Designing a minibinder against CSON013203

The target is the CSON013203 protein of the biting midge Culicoides sonorensis, and the chain shown may be one domain of it. Its site combines strands, loops and short helical stretches, with aromatic side chains, prolines and several charged groups.

Target sequence: MKLLILFLSISMKIKFLNSFGEFIPIMEEDFESCTSDKKYHRADLSNFKLITGKDRVFANGTVKFLKNIKSPWKVNFTTERMVNGVWQKGDVNRVMDDFCISKKNPSEPSYIVSKYIKDCPIKAGDIQEFKMVPTSVLPAYLPSDYRGEWRFYARSTYSDSKDGQVEDCSVISLEVMQK

Starting binder, 73 residues: SEEKKKQLLQVILDAIEYFEVMSNKAEEVEEKLSNSSSDEEREELRDQLVQIAALMELAAGLYIRKLKRILAQ

Modelled complex:
């Protein structure tokens, strides 16, 4: 019994060294529109980038608002993951029923970036600047299961979107790598 | 089956280890927060707690899905 417990403890520590790690997203591409017309309709991300630094990712550039935005602004985050040469539905997902409210909530993980976005109502022509704003404050300690190629989608439905349809879609590709 | 039991045990042990590490990180941040008087430092420490909680929530979903998959075998 005691020798078996000691052996299992040693085996667990060896496996633990391979089971978890500090990870960083490596940005492979810029944001792209994923609507059928490949255009941004309200929040234009053409000059907005996520930049991989030494130990974290930074938000930098501008978001130009092409139309008015008022509450509610629904944002649906979904992911895809590369598995054996095929993109499959990822398990990292989040729905914000009203981003106008969520952006001000310090308990949202996105708050460290979203707090800089202008408060709703947002007016057409408004511009939000980001100057190397960190997107995290700690190393991302995660199970090794999260390594690999990912696509992150953000789909927005606005209070006056036609028939409640998704009006903006953005996608970015990245690789999650152990530091 | 013995194979299924071994797989379930390994997932549970991995989860316990991960959540112990993350709980310890959260406790360290809470201690710093209780001793901090700087508004800027306190805001960063709260952001750290939010990030730790988000990572734990993510990992909880992962471990639950792993257990469900093994039980369905």
């Amino acid at each position: 019994m005691k020798l078996l417990i000691l052996f299992l403890s040693i085996s667990m520590k060896i496996k633990f060294l391979n089971s978890f790690g500090e990870f960083i997203p490596i940005m492979e591409e810029d944001f792209e529109s994923c609507t059928s017309d490949k255009k941004y309709h309200r929040a234009d991300l053409s000059n907005f980038k996520l930049i991989t630094g030494k130990d974290r990712v930074f938000a930098n550039g501008t978001v130009k608002f092409l139309k008015n935005i008022k509450s509610p602004w629904k944002v649906n985050f979904t992911t895809e993951r590369m598995v054996n040469g095929v993109w499959q539905k990822g398990d990292v997902n989040r729905v914000m029923d009203d981003f106008c409210i969520s952006k001000k909530n310090p308990s949202e993980p996105s708050y460290i970036v979203s707090k800089y976005i202008k408060d709703c109502p947002i007016k057409a022509g408004d511009i939000q600047e980001f100057k190397m704003v960190p997107t995290s404050v700690l190393p991302a300690y995660l199970p090794s299961d999260y390594r690999g190629e990912w696509r992150f989608y953000a789909r927005s439905t606005y209070s006056d979107s036609k028939d409640g349809q998704v009006e903006d879609c953005s996608v970015i590709s990245l690789e999650v790598m152990q530091k | 089956s013995e194979e299924k039991k071994k797989q379930l045990l390994q997932v549970i042990l991995d989860a316990i280890e991960y959540f112990e590490v993350m709980s310890n990180k959260a406790e360290e941040v809470e201690e710093k927060l209780s001793n901090s008087s700087s508004d800027e430092e306190r805001e960063e420490l709260r952001d750290q707690l939010v990030q730790i909680a988000a990572l734990m929530e993510l990992a909880a979903g992962l471990y639950i899905r792993k257990l469900k998959r093994i039980l369905a075998q």

Every structure and outcome here comes from computation, and none has been measured in an experiment.

The binder initially lays helix 1 against target Phe16, Phe20 and Tyr141, while helix 2 runs from target Lys115 past Val137 and Pro143 to Asp91 and Asp145. Mutations are always in the binder. Each design is made from, and compared with, the best so far, called the incumbent.

1. Leu13→Arg, Leu58→Tyr and Arg65→Glu together are strongly disfavored by the calculation. No reliable binding geometry emerges. In the incumbent, Leu58 rests on target Val92 and Tyr146, Arg65 forms a salt bridge with target Asp91, and Leu13 has no consistent partner on the target. Glutamate could repel Asp91 and tyrosine could crowd its neighbors, but these effects cannot be separated.

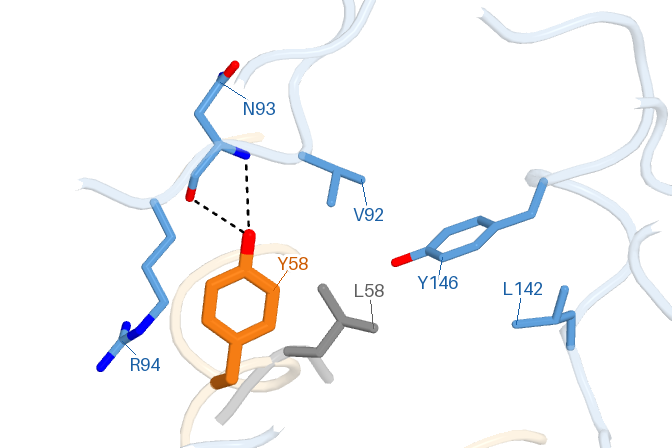
Leu58→Tyr near target Val92, Leu142 and Tyr146, with the old side chain gray, the new one orange and target residues blue. Only one of the repeated predictions is pictured each time, with dashes for its possible hydrogen bonds; the text goes by what most predictions agree on, which may be fewer bonds.

2. The calculation strongly disfavors Met22→Phe. Methionine lies against target Tyr141, whereas the mutant cannot be placed on the target with confidence. A flexible chain may fit a space that a rigid ring cannot, although there are no new contacts to confirm this.

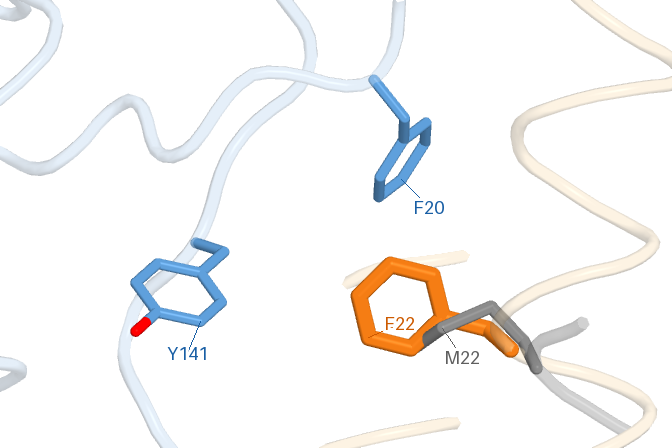
Met22→Phe beside target Phe20 and Tyr141.

3. Glu44→Phe, Asp47→Val and Leu55→Asn are favored by the calculation, and this design becomes the incumbent. Glu44 only grazed target Val137, but Phe44 covers both Val137 and Arg56. Val47 keeps the contact with target Ile112, and Asn55 stays on target Leu142 while leaving Ala140. Helix 1 gains contacts with target Ser19 and Phe20, though Val21 leaves Tyr141 and helix 2 leaves Leu138. Replacing two acids beside nonpolar target residues plausibly makes burial easier, but no single mutation can take the credit.

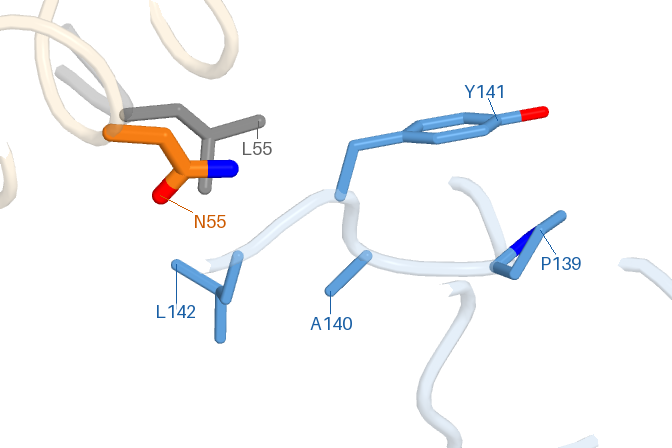
Leu55→Asn alongside target Ala140, Tyr141 and Leu142.

4. Combining Glu17→Arg, Phe44→Asn and Leu58→Phe gives a design that the calculation heavily disfavors. Arg17 still meets target Phe20 but lacks the hydrogen bond to Ser19. Asn44 hardly reaches target Val137, and Phe58 trades packing on target Tyr146 for a backbone hydrogen bond. The binder shifts, losing contacts with target Ile112 and Lys115. Removing the ring at 44 is one plausible contributor.

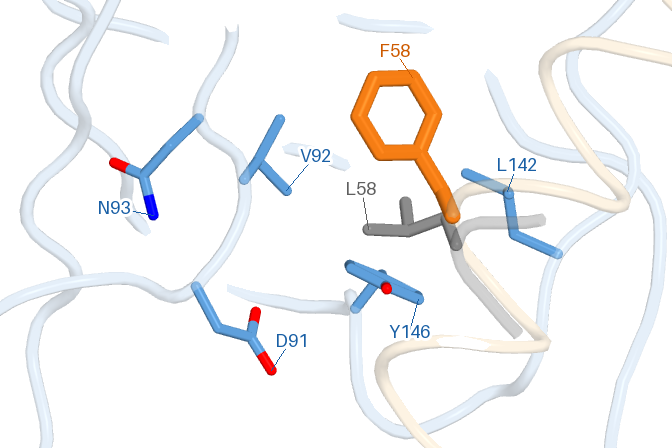
Leu58→Phe among target Asp91, Val92 and Tyr146.

5. Arg65→Tyr is neither favored nor disfavored, so the incumbent stays. Tyrosine finds no lasting contact in place of the salt bridge to target Asp91, and binder Glu17 loses its hydrogen bond to target Ser19. The bridge seems dispensable, perhaps because water competes well for both charges.

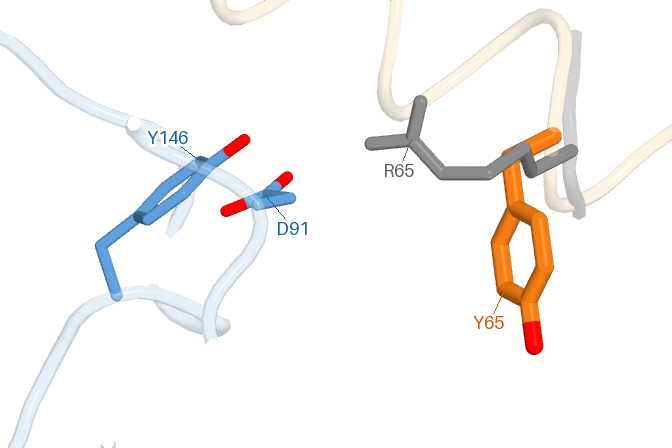
Arg65→Tyr near target Asp91 and Tyr146.

6. With Asp14→Phe, Val50→Gln and Gln51→His, the design is strongly disfavored. Its placement on the target is uncertain. Previously Asp14 touched target Ser19, Val50 lay on target Ser107 and Pro109, and Gln51 hydrogen-bonded to the backbone of target Val137. Histidine may lack the reach for that bond, though either other mutation could be responsible.

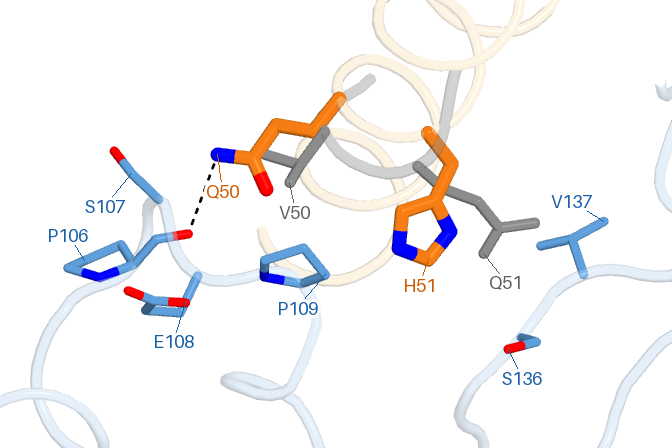
Val50→Gln and Gln51→His near target Ser107, Pro109, Ser136 and Val137.

7. Val50→Asn leaves the calculated outcome about level, and it is not kept. Asparagine gives up the packing on target Ser107 and Pro109 without forming a stable replacement. That packing apparently adds little, so its loss alone is unlikely to explain design 6.

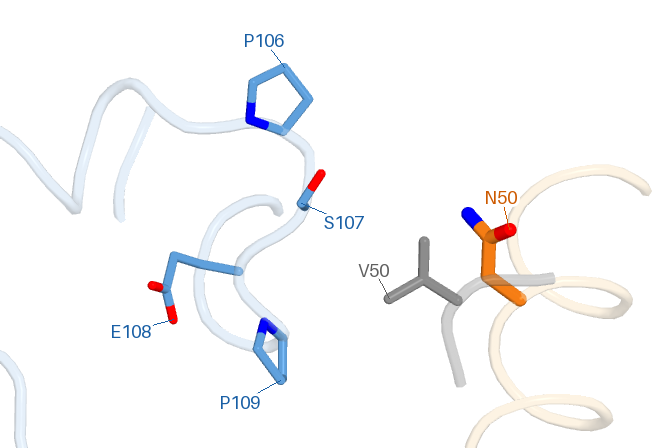
Val50→Asn by target Pro106, Ser107, Glu108 and Pro109.

8. Asp14→Lys, Lys25→Arg and Leu62→Glu are disfavored by a wide margin. The first two preserve their contacts with target Ser19 and Tyr141. Leu62 lay across target Pro143, Asp145 and Tyr146, whereas Glu62 hydrogen-bonds to Ser144 and Tyr146 and sits close to the like charge of Asp91. Binder Lys66 loses its salt bridge to target Asp145, while binder Glu57 gains one to target Arg94. Repulsion and lost packing may outweigh the new polar contacts.

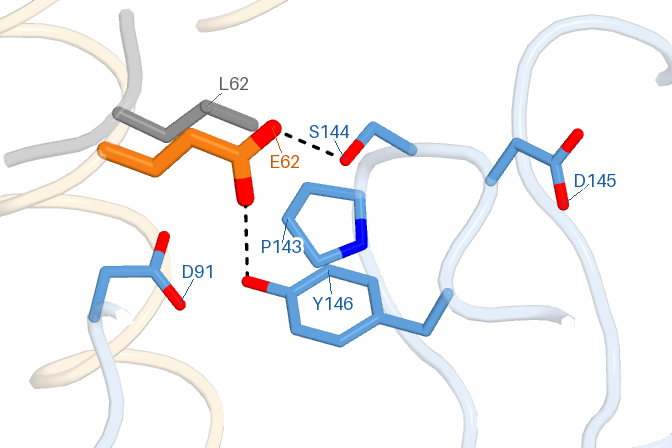
Leu62→Glu among target Asp91, Ser144, Asp145 and Tyr146.

9. The calculation disfavors Leu58→His, Leu62→Ala and Lys66→Tyr as a group. His58 touches target Asp91, Val92 and Pro143 and hydrogen-bonds to Tyr146. The small Ala62 retains only target Pro143, and Tyr66 exchanges the salt bridge to target Asp145 for a hydrogen bond to Ser144. As in design 8, added hydrogen bonds do not seem to repay thinner packing and a lost charge pair.

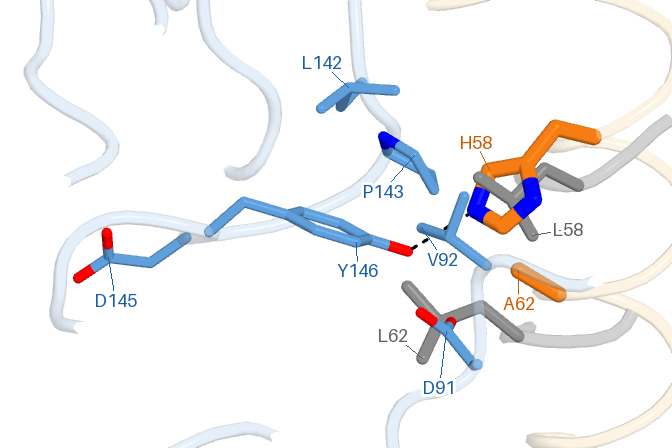
Leu58→His and Leu62→Ala near target Val92, Pro143, Asp145 and Tyr146.

10. Tyr18→Leu, Val50→Met and Tyr63→Ile make a sharply disfavored design. Tyr18 spanned target Phe20, Tyr141, Leu142 and Pro143 and hydrogen-bonded to the Tyr141 backbone, but Leu18 here reaches only Phe20. Met50 merely brushes the target around Pro109, and Ile63 gives up target Pro143. The binder moves, and its Asp14 and Glu17 lose their contacts. Removing both tyrosines may leave too little support around Pro143.

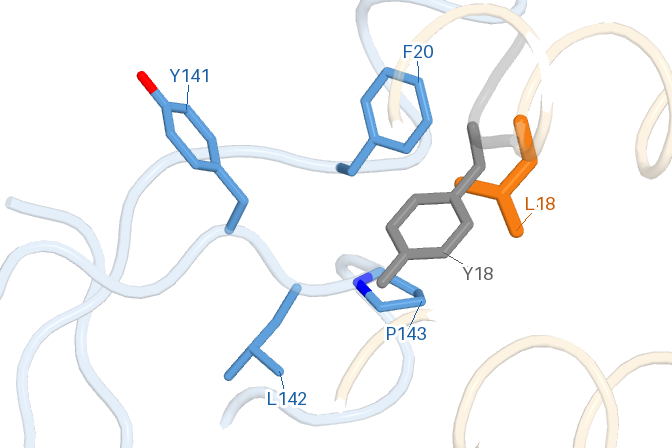
Tyr18→Leu facing target Phe20, Tyr141, Leu142 and Pro143.

11. Val21→Ile, Lys25→Pro and Glu43→Leu are also strongly disfavored by the calculation. Ile21 still meets target Phe20 and Pro25 still meets target Tyr141, while Leu43 touches target Lys115 without the former salt bridge. These modest contact changes hardly explain so large a drop. Proline lacks the backbone hydrogen needed for helical bonding and may destabilize helix 1.

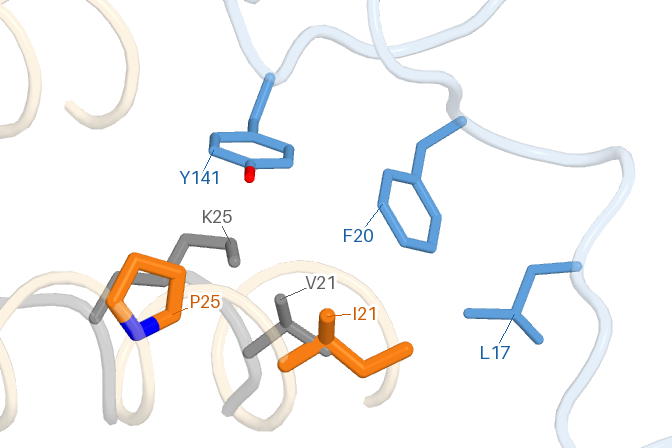
Val21→Ile and Lys25→Pro near target Leu17, Phe20 and Tyr141.

12. On its own, Ala59→Ile is heavily disfavored. Alanine sits against target Pro143, and with isoleucine no dependable arrangement of the complex is found. The likely reading is a close fit with little room for a larger, branched side chain.

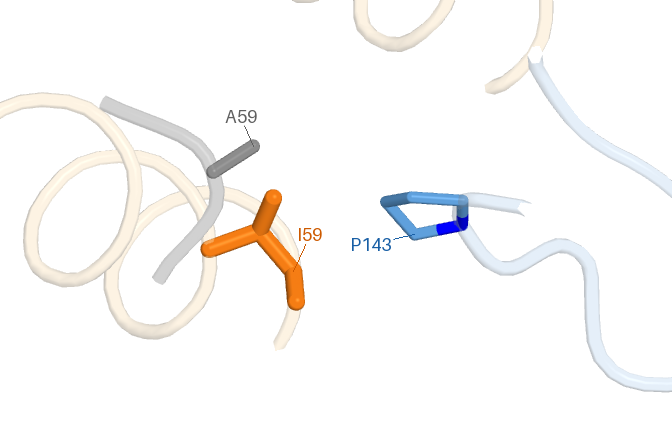
Ala59→Ile next to target Pro143.

13. The calculation strongly disfavors the combination of Val47→Leu, Gln48→Asp and Arg65→Phe. Leu47 remains on target Ile112, but Asp48 only skims target Arg56 and Val137, Phe65 leaves target Asp91, and the binder is displaced. Since design 5 tolerated a ring at 65, suspicion falls on extra bulk at 47 or a short acid beside the nonpolar Val137.

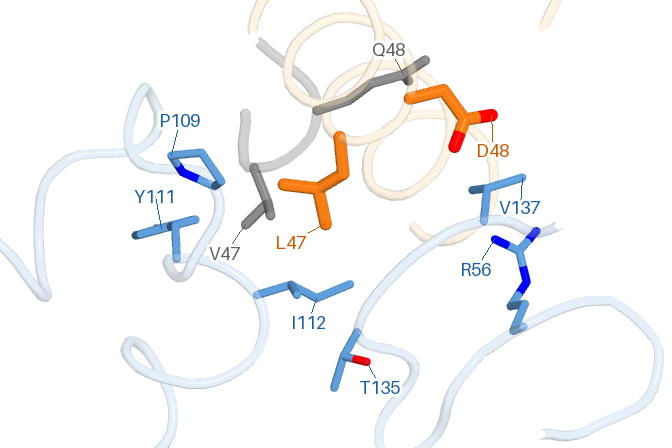
Val47→Leu and Gln48→Asp near target Arg56, Ile112 and Val137.

14. Tyr18→Leu alone is neutral in the calculation, and the incumbent stands. This time leucine preserves the packing on target Phe20, Tyr141, Leu142 and Pro143, though not the backbone hydrogen bond. Binder Val21 gains contact with Tyr141 as Met22 and Lys25 lose it. Nonpolar bulk appears sufficient at 18, so the drop in design 10 probably involves its other mutations.

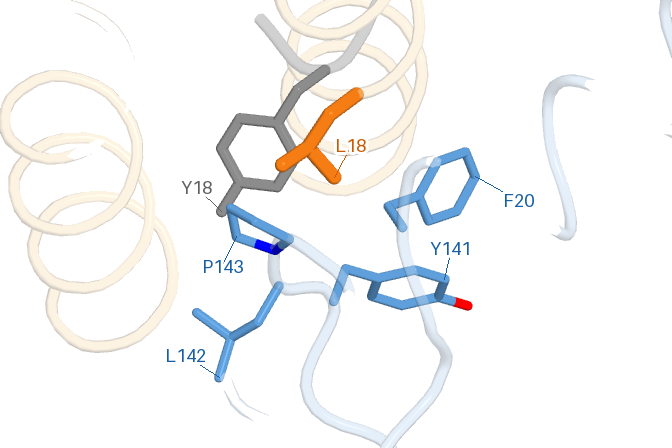
Tyr18→Leu with target Phe20, Tyr141, Leu142 and Pro143.

15. Glu43→Trp, Ala54→Gln and Ala59→Ile are disfavored by a large margin. Trp43 rests on target Pro134 instead of pairing with Lys115. Gln54 presses on target Pro109 and hydrogen-bonds to the Glu108 backbone, and Ile59 touches target Pro143. The binder repositions, shedding helix 1 contacts with target Ser19, Phe20 and Tyr141. Given design 12, Ile59 could suffice to explain the result.

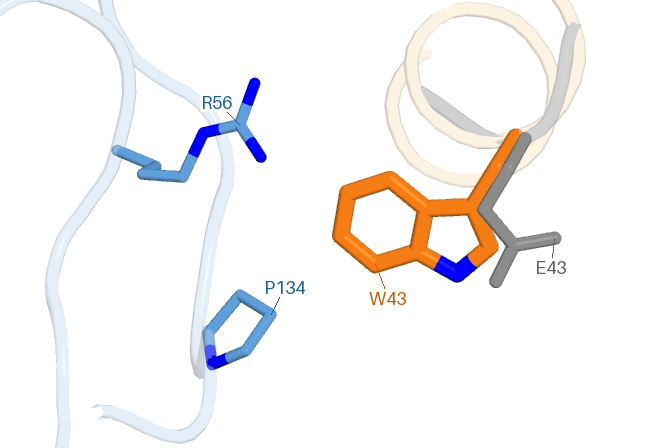
Glu43→Trp near target Arg56 and Pro134, with the old binder superimposed on the new pose.

16. Val21→Phe is favored by the calculation and gives the new incumbent. Valine reached only target Phe20, whereas phenylalanine contacts both Phe20 and Tyr141. The larger ring probably fills the space between these aromatic side chains and buries more nonpolar surface. With nothing else mutated, the gain belongs to this position.

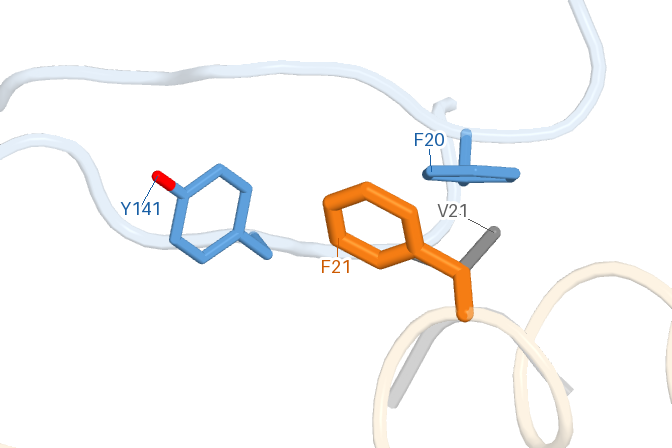
Val21→Phe with target Phe20 and Tyr141.

17. For Leu62→Tyr the calculation shows no clear preference, so leucine is retained. Tyrosine keeps the packing on target Pro143, Asp145 and Tyr146 and adds a hydrogen bond to Asp145. Binder Asn55 gains contact and a backbone hydrogen bond with target Tyr141, while binder Tyr18 leaves Pro143. Position 62 seems to accept either large uncharged residue, with no evident reward for the extra bonds.

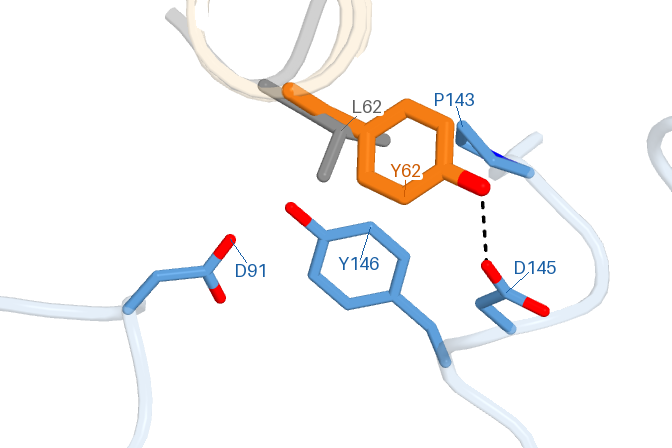
Leu62→Tyr near target Asp91, Pro143, Asp145 and Tyr146.

The best overall is design 16, carrying Val21→Phe, Glu44→Phe, Asp47→Val and Leu55→Asn. The calculation strongly favors it over the starting binder and predicts its interface with confidence.

Final binder: SEEKKKQLLQVILDAIEYFEFMSNKAEEVEEKLSNSSSDEEREFLRVQLVQIAANMELAAGLYIRKLKRILAQ

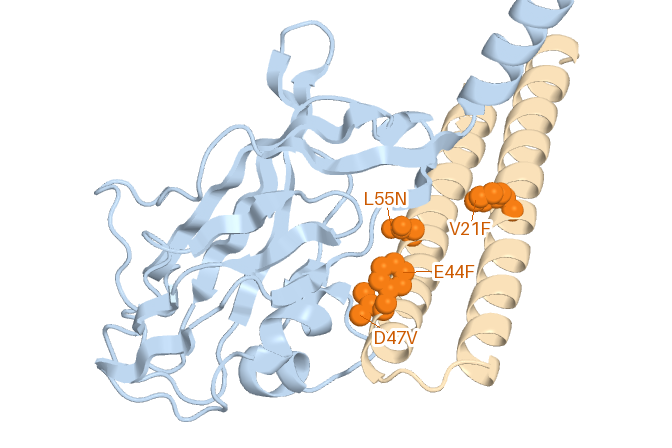
The final complex, with the target pale blue, the binder pale orange and side chains that differ from the start as orange spheres.

For this target, the predictions favor well-fitted nonpolar packing. On binder helix 1, they favor phenylalanine at 21 against target Phe20 and Tyr141, tyrosine or leucine at 18, and methionine over phenylalanine at 22. On helix 2, Phe44 and Val47 cover target Arg56, Val137 and Ile112, although their benefit is seen only as a set with Asn55. Around target Pro143 and Tyr146, the predictions favor a small alanine at 59 and leucine or tyrosine at 62.

On weaker evidence from combined mutations, they favor keeping binder Leu58, Tyr63, Gln48 and Gln51, along with the salt bridges from Glu43 to target Lys115 and from Lys66 to target Asp145. Binder positions 50 and 65 can each lose their contacts at little predicted cost. The clearest things to avoid are isoleucine at 59 and phenylalanine at 22. An acid at 62 near target Asp91, proline within helix 1, and hydrogen bonds gained at the expense of packing are also suspect.